The target is a Fur family transcriptional regulator from Mycobacterium bohemicum.

Target sequence: MTNKPSVLDPSVAARLGDFLRARGLRRMASRIQVLAVLEPVHGHLPVAEIHQRVRACLPPGAQPPDVATIYRTVTTLVDQGVLHALTLDGGVTTYGLATAPHHHAVCTQCGAIIEVPARQLTSALEHAMAGSSFALSEEAGLTLHGLCPLCQGDPR

Starting minibinder: MKELIEKAKSLSPEEKMVFGVELMQEIDRLTEAGETPPEELDEMFDLYLELMTDFYKYYMAAQAAANN

Co-folded model of the target and the binder:
């Protein structure tokens, strides 16, 4: 199913605007457009893909932001704790929402990234930490390394 | 702001959508310039939401009619 975000939907723009304002951030079109693209995504996207999806969501008469604007927007939102950046060694940086714990599994062979279901992993982490006095951040995330199904059939 | 509100009153639903998108872009430009009071930027954003709400009501009504 395609969950295509639309900055034309006033309920989406209102919710994302409230989200930004609650964090002391100005409600800018570039920020709302990026968040609208990333909200239905269960993972991370590179700047080029974010840019492409933002362009696809705008009506023909609107001027889309250029890729440089997308880049500045995502880096600002990472600095403010709104987005989370994930970079593989020698790979492209990708960006996703940081509003909930983000756990990722990264294939060490091909670089494929999947979201690990937070509910299941959060329970396991709570059990693992039960005997310690360590308090986990609500925005903490784990990056797990392994082999995706395709690479399991062709290990290197 | 009075000029923007008066302009909005005269627009068709499709013109409201176009104006709303332009208003969002203007909010970004003014925000980057740093010379516009935050309260005015908030009013512009609220007008944007009103414009898009009016367009969405029209669009949804038109889609329902087309399906009949």
């Amino acid at each position: 199913m395609t969950n295509k975000p639309s900055v034309l939907d006033p309920s989406v723009a209102a919710r994302l605007g409230d989200f930004l304002r609650a964090r002391g951030l100005r409600r800018m079109a570039s920020r709302i457009q990026v968040l609208a693209v990333l909200e239905p995504v269960h993972g991370h996207l590179p700047v080029a893909e974010i840019h492409q999806r933002v362009r696809a969501c705008l009506p023909p008469g609107a001027q889309p932001p250029d890729v440089a604007t997308i880049y500045r927007t995502v880096t600002t939102l990472v600095d403010q704790g709104v987005l989370h950046a994930l970079t593989l060694d020698g790979g492209v940086t990708t960006y996703g929402l940081a509003t909930a714990p983000h756990h990722h599994a990264v294939c060490t062979q091909c670089g494929a990234i999947i979201e690990v279901p937070a509910r299941q992993l959060t329970s396991a982490l709570e059990h693992a930490m039960a005997g310690s006095s360590f308090a986990l951040s609500e925005e903490a995330g784990l990056t797990l390394h392994g082999l995706c199904p395709l690479c399991q059939g062709d290990p290197r | 702001m009075k000029e923007l509100i008066e302009k909005a009153k005269s627009l068709s639903p499709e013109e409201k959508m176009v104006f709303g998108v332009e208003l969002m872009q203007e909010i970004d430009r003014l925000t980057e310039a740093g010379e516009t009071p935050p309260e005015e930027l908030d009013e512009m954003f609220d007008l944007y939401l009103e414009l898009m709400t009016d367009f969405y009501k029209y669009y949804m009504a038109a889609q329902a009619a087309a399906n009949n």

Every structure and outcome below is a computational prediction, and none has been checked by experiment.

## Mutant 1: F45H

The F45H mutation was predicted to be damaging. In the starting design, Phe45 on the binder's third helix packed against the target's Arg27 and Ile32. Histidine kept the contact with Arg27 but lost Ile32. Its smaller, more polar ring was probably a poorer partner for that hydrophobic side chain. The starting design remained the incumbent, the best design so far.

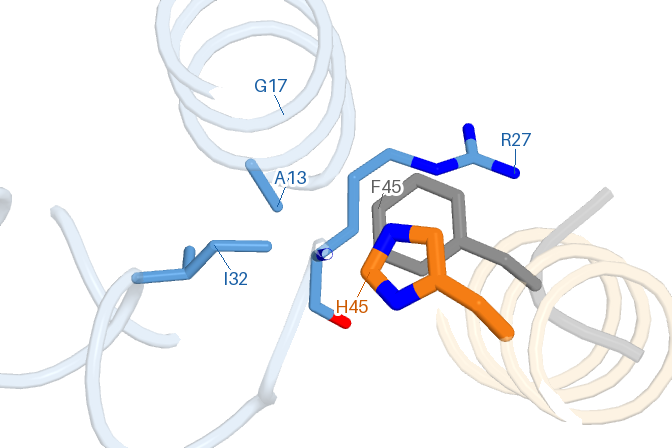
F45H beside the target's Arg27 and Ile32, with the old side chain in gray, the new one in orange and target residues in blue. Each close-up shows one of several predicted models, with close polar atoms joined by dashes; the text follows the consensus of the predictions, so the two can differ.

## Mutant 2: E32L

Swapping in leucine with E32L was predicted to be tolerated, leaving the design about level with the incumbent. Glu32, on the binder's second helix, lay against the target's Met28, and leucine did the same. Either side chain can offer carbon atoms to a methionine, so the charge seemed to matter little. The mutation was not kept.

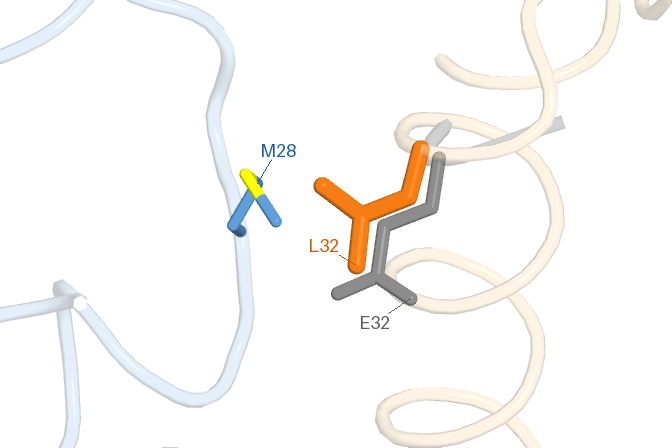
E32L next to the target's Met28.

## Mutant 3: E32G and F45D

Together, E32G and F45D were predicted to be severely damaging. No reliable binding arrangement emerged, so there were no new contacts to inspect. Glycine removed the side chain that had met the target's Met28, and it also tends to destabilize helices. Aspartate put a short, charged group where a ring had covered the target's Arg27 and Ile32. Either could have hurt, and the pair was discarded.

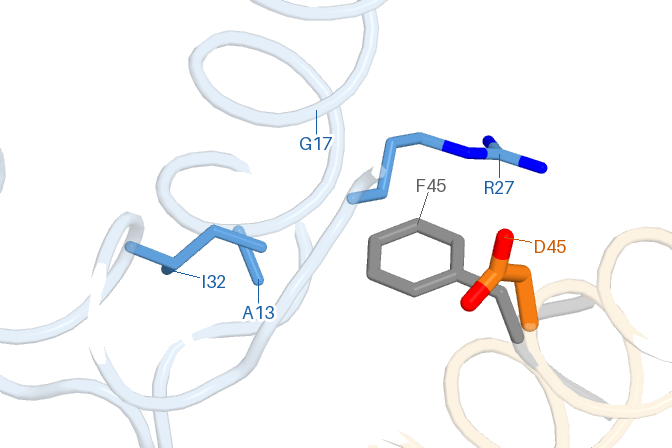
F45D laid onto the incumbent's pose, near the target's Arg27 and Ile32.

## Mutant 4: M24I and Y48H

The combination of M24I and Y48H was predicted to be tolerated, with no real gain or loss. On the binder's second helix, isoleucine took over Met24's packing against the target's Ala29. On the third, Tyr48 had only grazed the target's Val7 and Ala13, and histidine made no lasting contact. One hydrophobic contact was preserved and only marginal ones disappeared, which may explain the even result. The incumbent stayed.

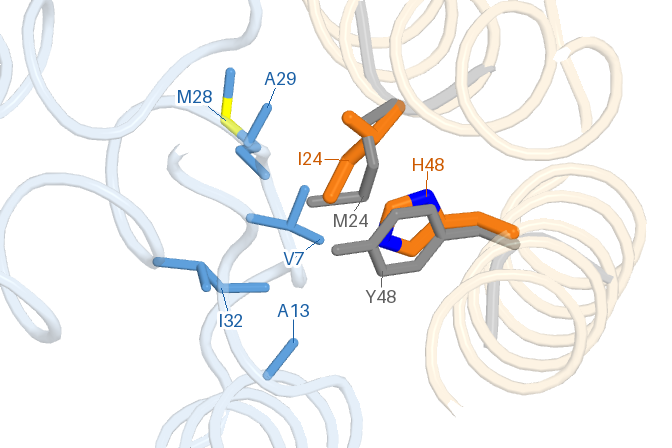
M24I and Y48H, with the target's Val7, Ala13 and Ala29 among the residues drawn.

## Mutant 5: D28N

D28N was predicted to be damaging. The binder's Asp28, on the second helix, packed against the target's Met28 and Ala29 and hydrogen bonded to the backbone of Ala29 and Ser30. Asparagine lost those bonds and only brushed the same residues.

The target's Ala29 and Ser30 lie at the start of a helix, where exposed backbone NH groups welcome a negatively charged acceptor. Asparagine has nearly the same shape as aspartate, but it lacks the charge and trades an accepting oxygen for a donor group. That probably cost it the fit, and Asp28 was retained.

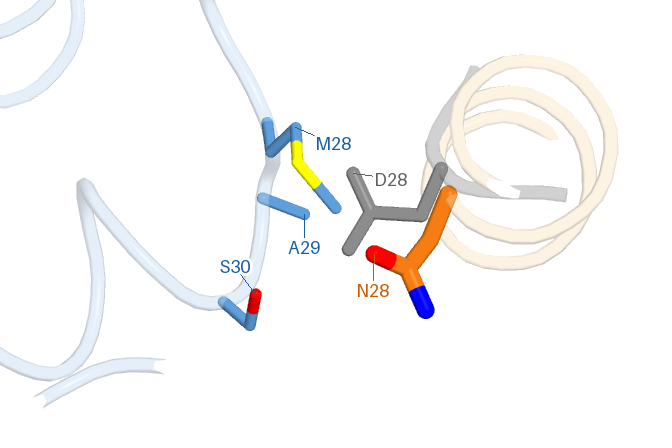
D28N beside the target's Met28, Ala29 and Ser30.

## Mutant 6: D42P

For D42P, the predicted effect was severely damaging. Asp42, on the binder's third helix, had formed a salt bridge with the target's Arg27, whereas the mutant could not be placed on the target with any confidence. Proline removes the charge, but it also lacks the backbone NH that a helix needs and may have distorted this one. The incumbent was unchanged.

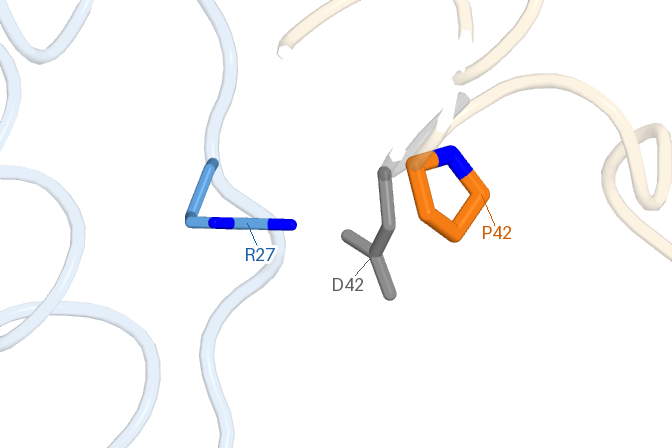
D42P near the target's Arg27.

## Mutant 7: D42Y

At the same position, D42Y was predicted to be tolerated, performing much like the incumbent. Tyrosine gave up the salt bridge with the target's Arg27, but packed against both Arg26 and Arg27 and hydrogen bonded to Arg26. The binder also shifted: its Val18 picked up the target's Pro59 and Gly61, its Val21 reached Leu58, and its Glu32 left Met28.

An aromatic ring can lie along an arginine, so these contacts plausibly compensated for the missing charge. That suggests proline's problem went beyond the lost salt bridge. With no net benefit, Asp42 stayed.

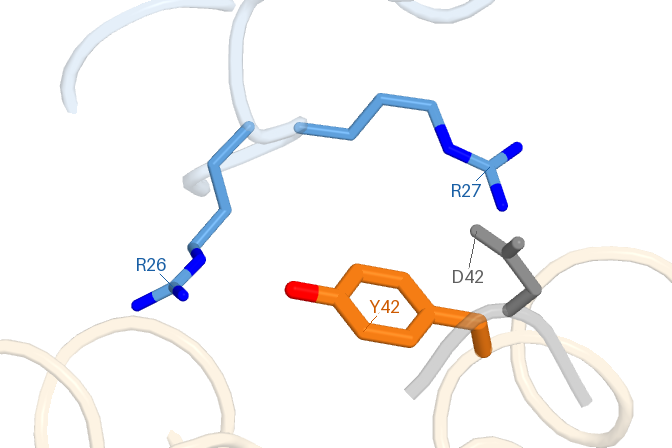
D42Y with the target's Arg26 and Arg27.

## Mutant 8: T31I and D46W

Pairing T31I with D46W was predicted to be damaging. On the binder's second helix, isoleucine packed against the target's Arg26 and Met28 just as Thr31 had. On the third, Asp46 had made a salt bridge with the target's Arg27, and tryptophan found no stable partner. That uncompensated loss is a plausible cause, although the two mutations were not separated. Neither was kept.

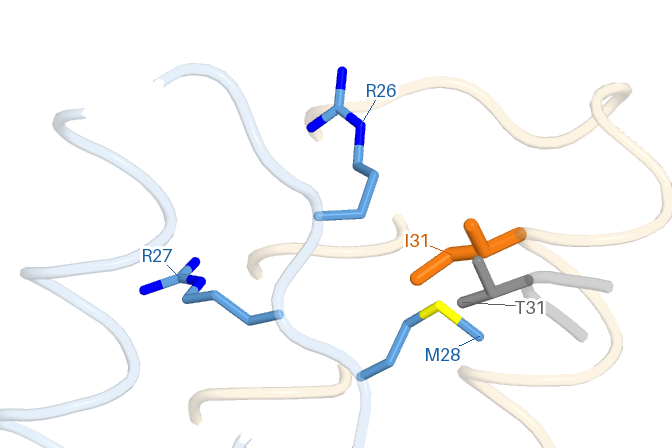
T31I beside the target's Arg26, Arg27 and Met28.

## Mutant 9: P38E and Y48G

Combining P38E with Y48G was predicted to be advantageous. Both sit on the binder's third helix. Pro38 had made no persistent contact, while glutamate came just within reach of the target's Arg26, a suitable neighbor for an acid. Glycine gave up Tyr48's faint contacts with the target's Val7 and Ala13.

Larger changes appeared elsewhere. The binder's Met17, Val18 and Phe55 gained packing against the target's Val7, Pro59 and Pro5, respectively, while its Met24 lost Ala29 and its Glu32 lost Met28. Removing the bulky tyrosine may have let the binder settle differently, but neither mutation can be credited alone. This mutant became the incumbent.

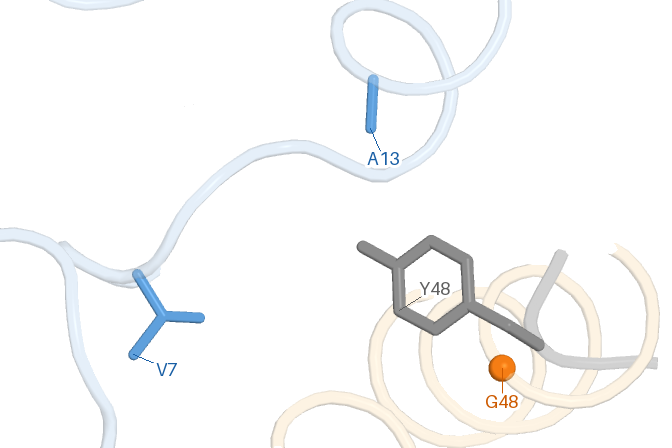
Y48G near the target's Val7 and Ala13.

## Mutant 10: L49Y

Made on the new incumbent, L49Y was predicted to be severely damaging. Leu49, on the binder's third helix, had packed against the target's Ala13 and Ala14. Tyrosine kept Ala14 but exchanged Ala13 for Pro10, and the binder's Met17, Val18 and Met52 lost their respective contacts with the target's Val7, Pro59 and Leu8.

Alanines on a helix present a shallow surface, and the longer ring may have pushed the partners out of register. New salt bridges from the binder's Glu38 and Asp42 to the target's Arg26 did not rescue the design. Leu49 stayed.

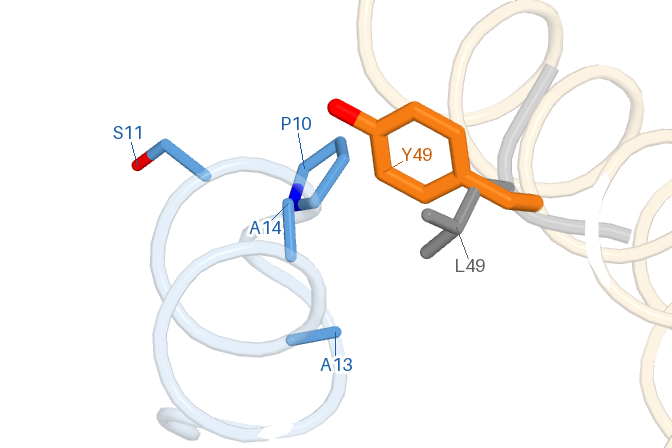
L49Y with the target's Pro10, Ser11, Ala13 and Ala14.

## Mutant 11: I27L and F45W

I27L and F45W were predicted to be damaging as a pair. Ile27, on the binder's second helix, had lightly touched the target's Arg26 and Arg27, and leucine brushed only Arg27. Tryptophan preserved Phe45's packing on the target's Arg27 and Ile32 and added Gly17.

However, the binder's Asp46 lost its salt bridge to the target's Arg27, and its Phe55 left Pro5. The binder's Leu49 traded the target's Ala13 for Pro10, while its Glu32 regained Met28. The larger ring may have disturbed its neighbors, though I27L could share the blame. Both were dropped.

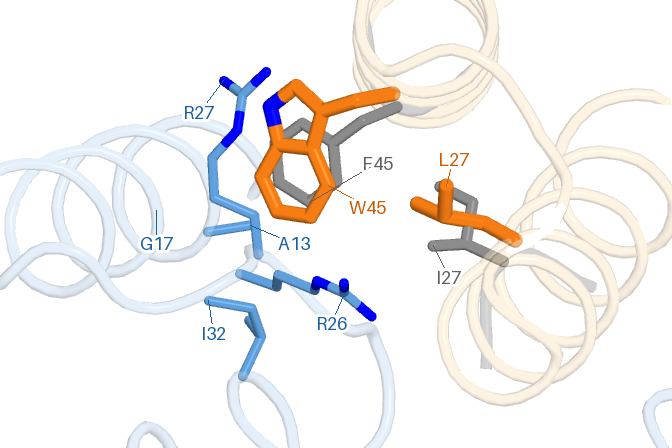
F45W and I27L, with the target's Gly17, Arg26, Arg27 and Ile32 among the residues drawn.

## Mutant 12: E32L

On this incumbent, E32L was again predicted to be tolerated, with essentially no change. The binder's Glu32 now only skimmed the target's Arg72, and leucine had no consistent contact, so there was little to lose. Salt bridges appeared from the binder's Glu38 and Asp42 to the target's Arg26 without bringing an overall gain. The mutation was not adopted.

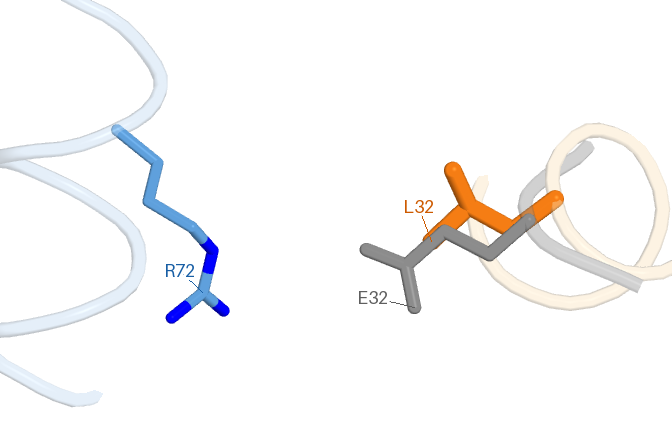
E32L near the target's Arg72.

## Mutant 13: I27L and T31I

The mutant carrying I27L and T31I was predicted to be damaging. Locally, little changed: the binder's Leu27 kept a glancing contact with the target's Arg27 but not Arg26, and its Ile31 packed on Arg26 and Met28 as threonine had. Farther away, the binder's Phe55 and Tyr59 lost the target's Pro5 and Lys4, while its Val21 and Leu49 gained Leu58 and Pro10.

These contacts do not clearly explain the decline. Each mutation had appeared in an earlier unfavorable pair, but neither was tried alone. The incumbent held.

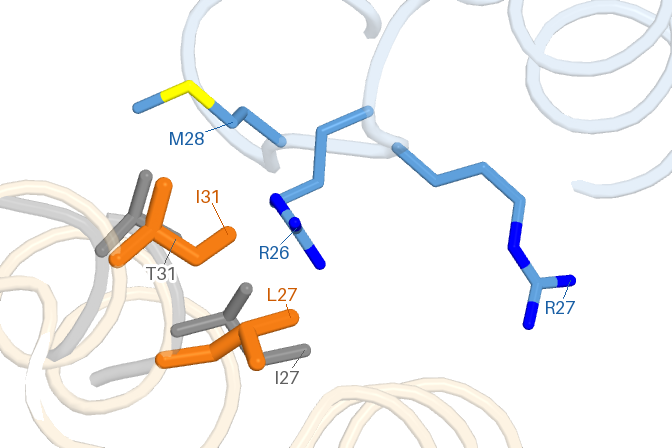
T31I and I27L beside the target's Arg26, Arg27 and Met28.

## Mutant 14: Y58E

Y58E was predicted to be advantageous. Neither tyrosine nor glutamate at this position on the binder's third helix made sustained contact with the target, so direct contacts do not account for the gain. Glutamate suits a solvent-facing helix position and might have helped indirectly.

Elsewhere, the binder's Met17 moved from the target's Val7 to Leu8, its Val18 added Gly61, and its Glu32 returned to Met28. The binder's Leu49 lost the target's Ala13, and its Met52 lost Leu8. Y58E joined P38E and Y48G in the incumbent.

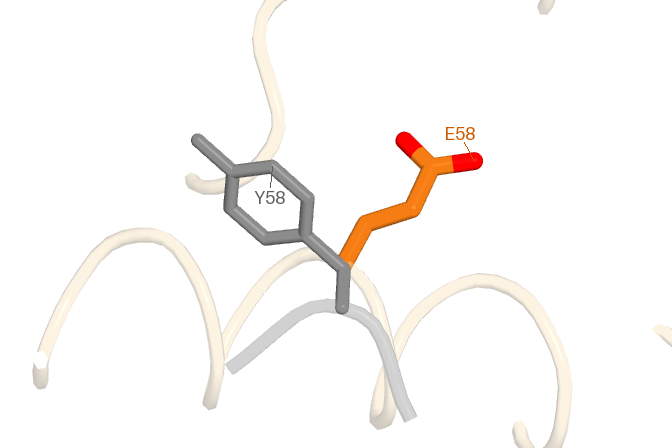
Y58E, with no target residue close enough to be drawn.

## Mutant 15: E22F and Q25H

E22F with Q25H, both on the binder's second helix, was predicted to be severely damaging. Glu22 had just touched the target's Gly61, and phenylalanine found no regular partner. Gln25 had hydrogen bonded to the backbone of the target's Gln63, whereas histidine bonded to Gln33 and packed on Ala29.

The binder's Val18 also lost the target's Pro59 and Gly61. Its Met17 moved from the target's Leu8 back to Val7, which its Phe55 now met too. The pattern suggests a loosened hold on the target loop spanning Pro59 to Gln63, though either mutation could have contributed. The pair was rejected.

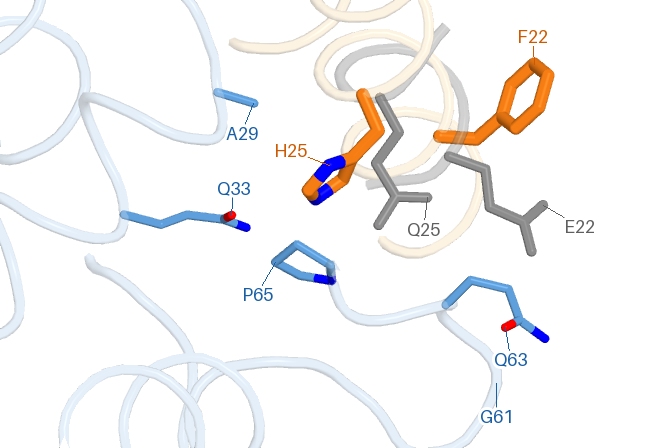
Q25H and E22F with the target's Ala29, Gln33, Gly61, Gln63 and Pro65.

## Mutant 16: E32L and L51A

Introducing E32L alongside L51A was predicted to be advantageous. In the incumbent, the binder's Glu32 packed on the target's Met28 and formed a salt bridge with Arg72, and leucine kept only the packing. Neither Leu51 nor its alanine replacement on the third helix made steady contact with the target, but the binder's Tyr59 gained packing against the target's Pro59.

E32L alone had been neutral twice, which hints at a role for L51A. Those were different backgrounds, however, so the source of the gain remains uncertain. Both mutations were kept.

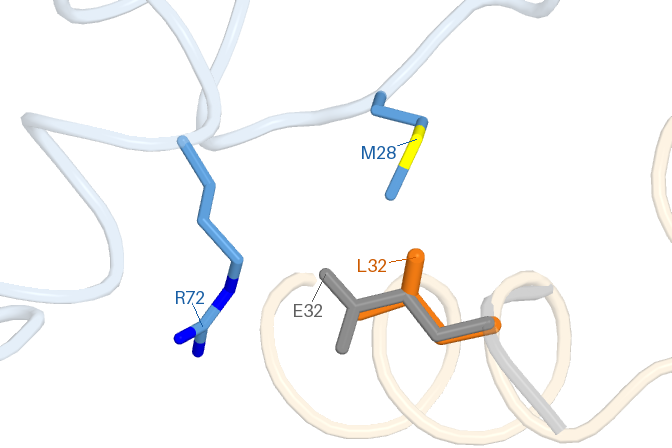
E32L with the target's Met28 and Arg72.

## The resulting design

The last mutant was the best overall, carrying E32L, P38E, Y48G, L51A and Y58E. It was predicted to be far better than the starting design, with a confidently modelled interface.

Final sequence: MKELIEKAKSLSPEEKMVFGVELMQEIDRLTLAGETPEEELDEMFDLGLEAMTDFYKEYMAAQAAANN

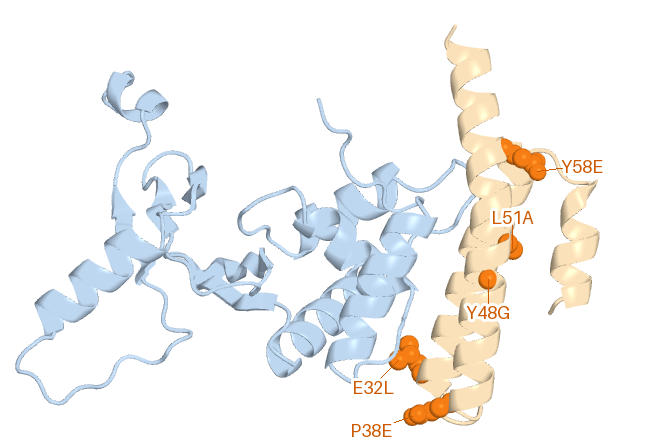
The whole final complex, with the target in pale blue, the binder in pale orange and side chains that differ from the start as orange spheres.

## What this target wants

The predictions favor a binder that combines backbone hydrogen bonds with snug hydrophobic packing. Aspartate at binder position 28 engages the backbone of the target's Ala29 and Ser30, and even asparagine was a poor substitute. Glutamine at 25 bonds to the backbone of the target's Gln63 and appears worth keeping, although it was changed only as part of a pair.

Phenylalanine at binder position 45 covers the target's Arg27, Met28 and Ile32, and a compact leucine at 49 suits the surface at Ala14. The binder's Met17, Val18, Val21 and Tyr59 supply nonpolar packing around the target's Pro59, while its Met52 and Tyr56 meet Pro10. None of those was varied, so their importance is inferred from the modelled structure.

Acids at binder positions 38, 42 and 46 complement the target's Arg26 and Arg27, though tyrosine also served at 42 and extra salt bridges did not guarantee improvement. Position 32 accepted glutamate or leucine beside the target's Met28. The improved designs also shed large side chains at binder positions 48, 51 and 58, which had made little or no contact.

The predictions argue against proline at 42, histidine at 45 and tyrosine at 49. With less certainty, since they came in pairs, they also discourage aspartate or tryptophan at 45, tryptophan at 46, and the combinations of I27L with T31I and E22F with Q25H.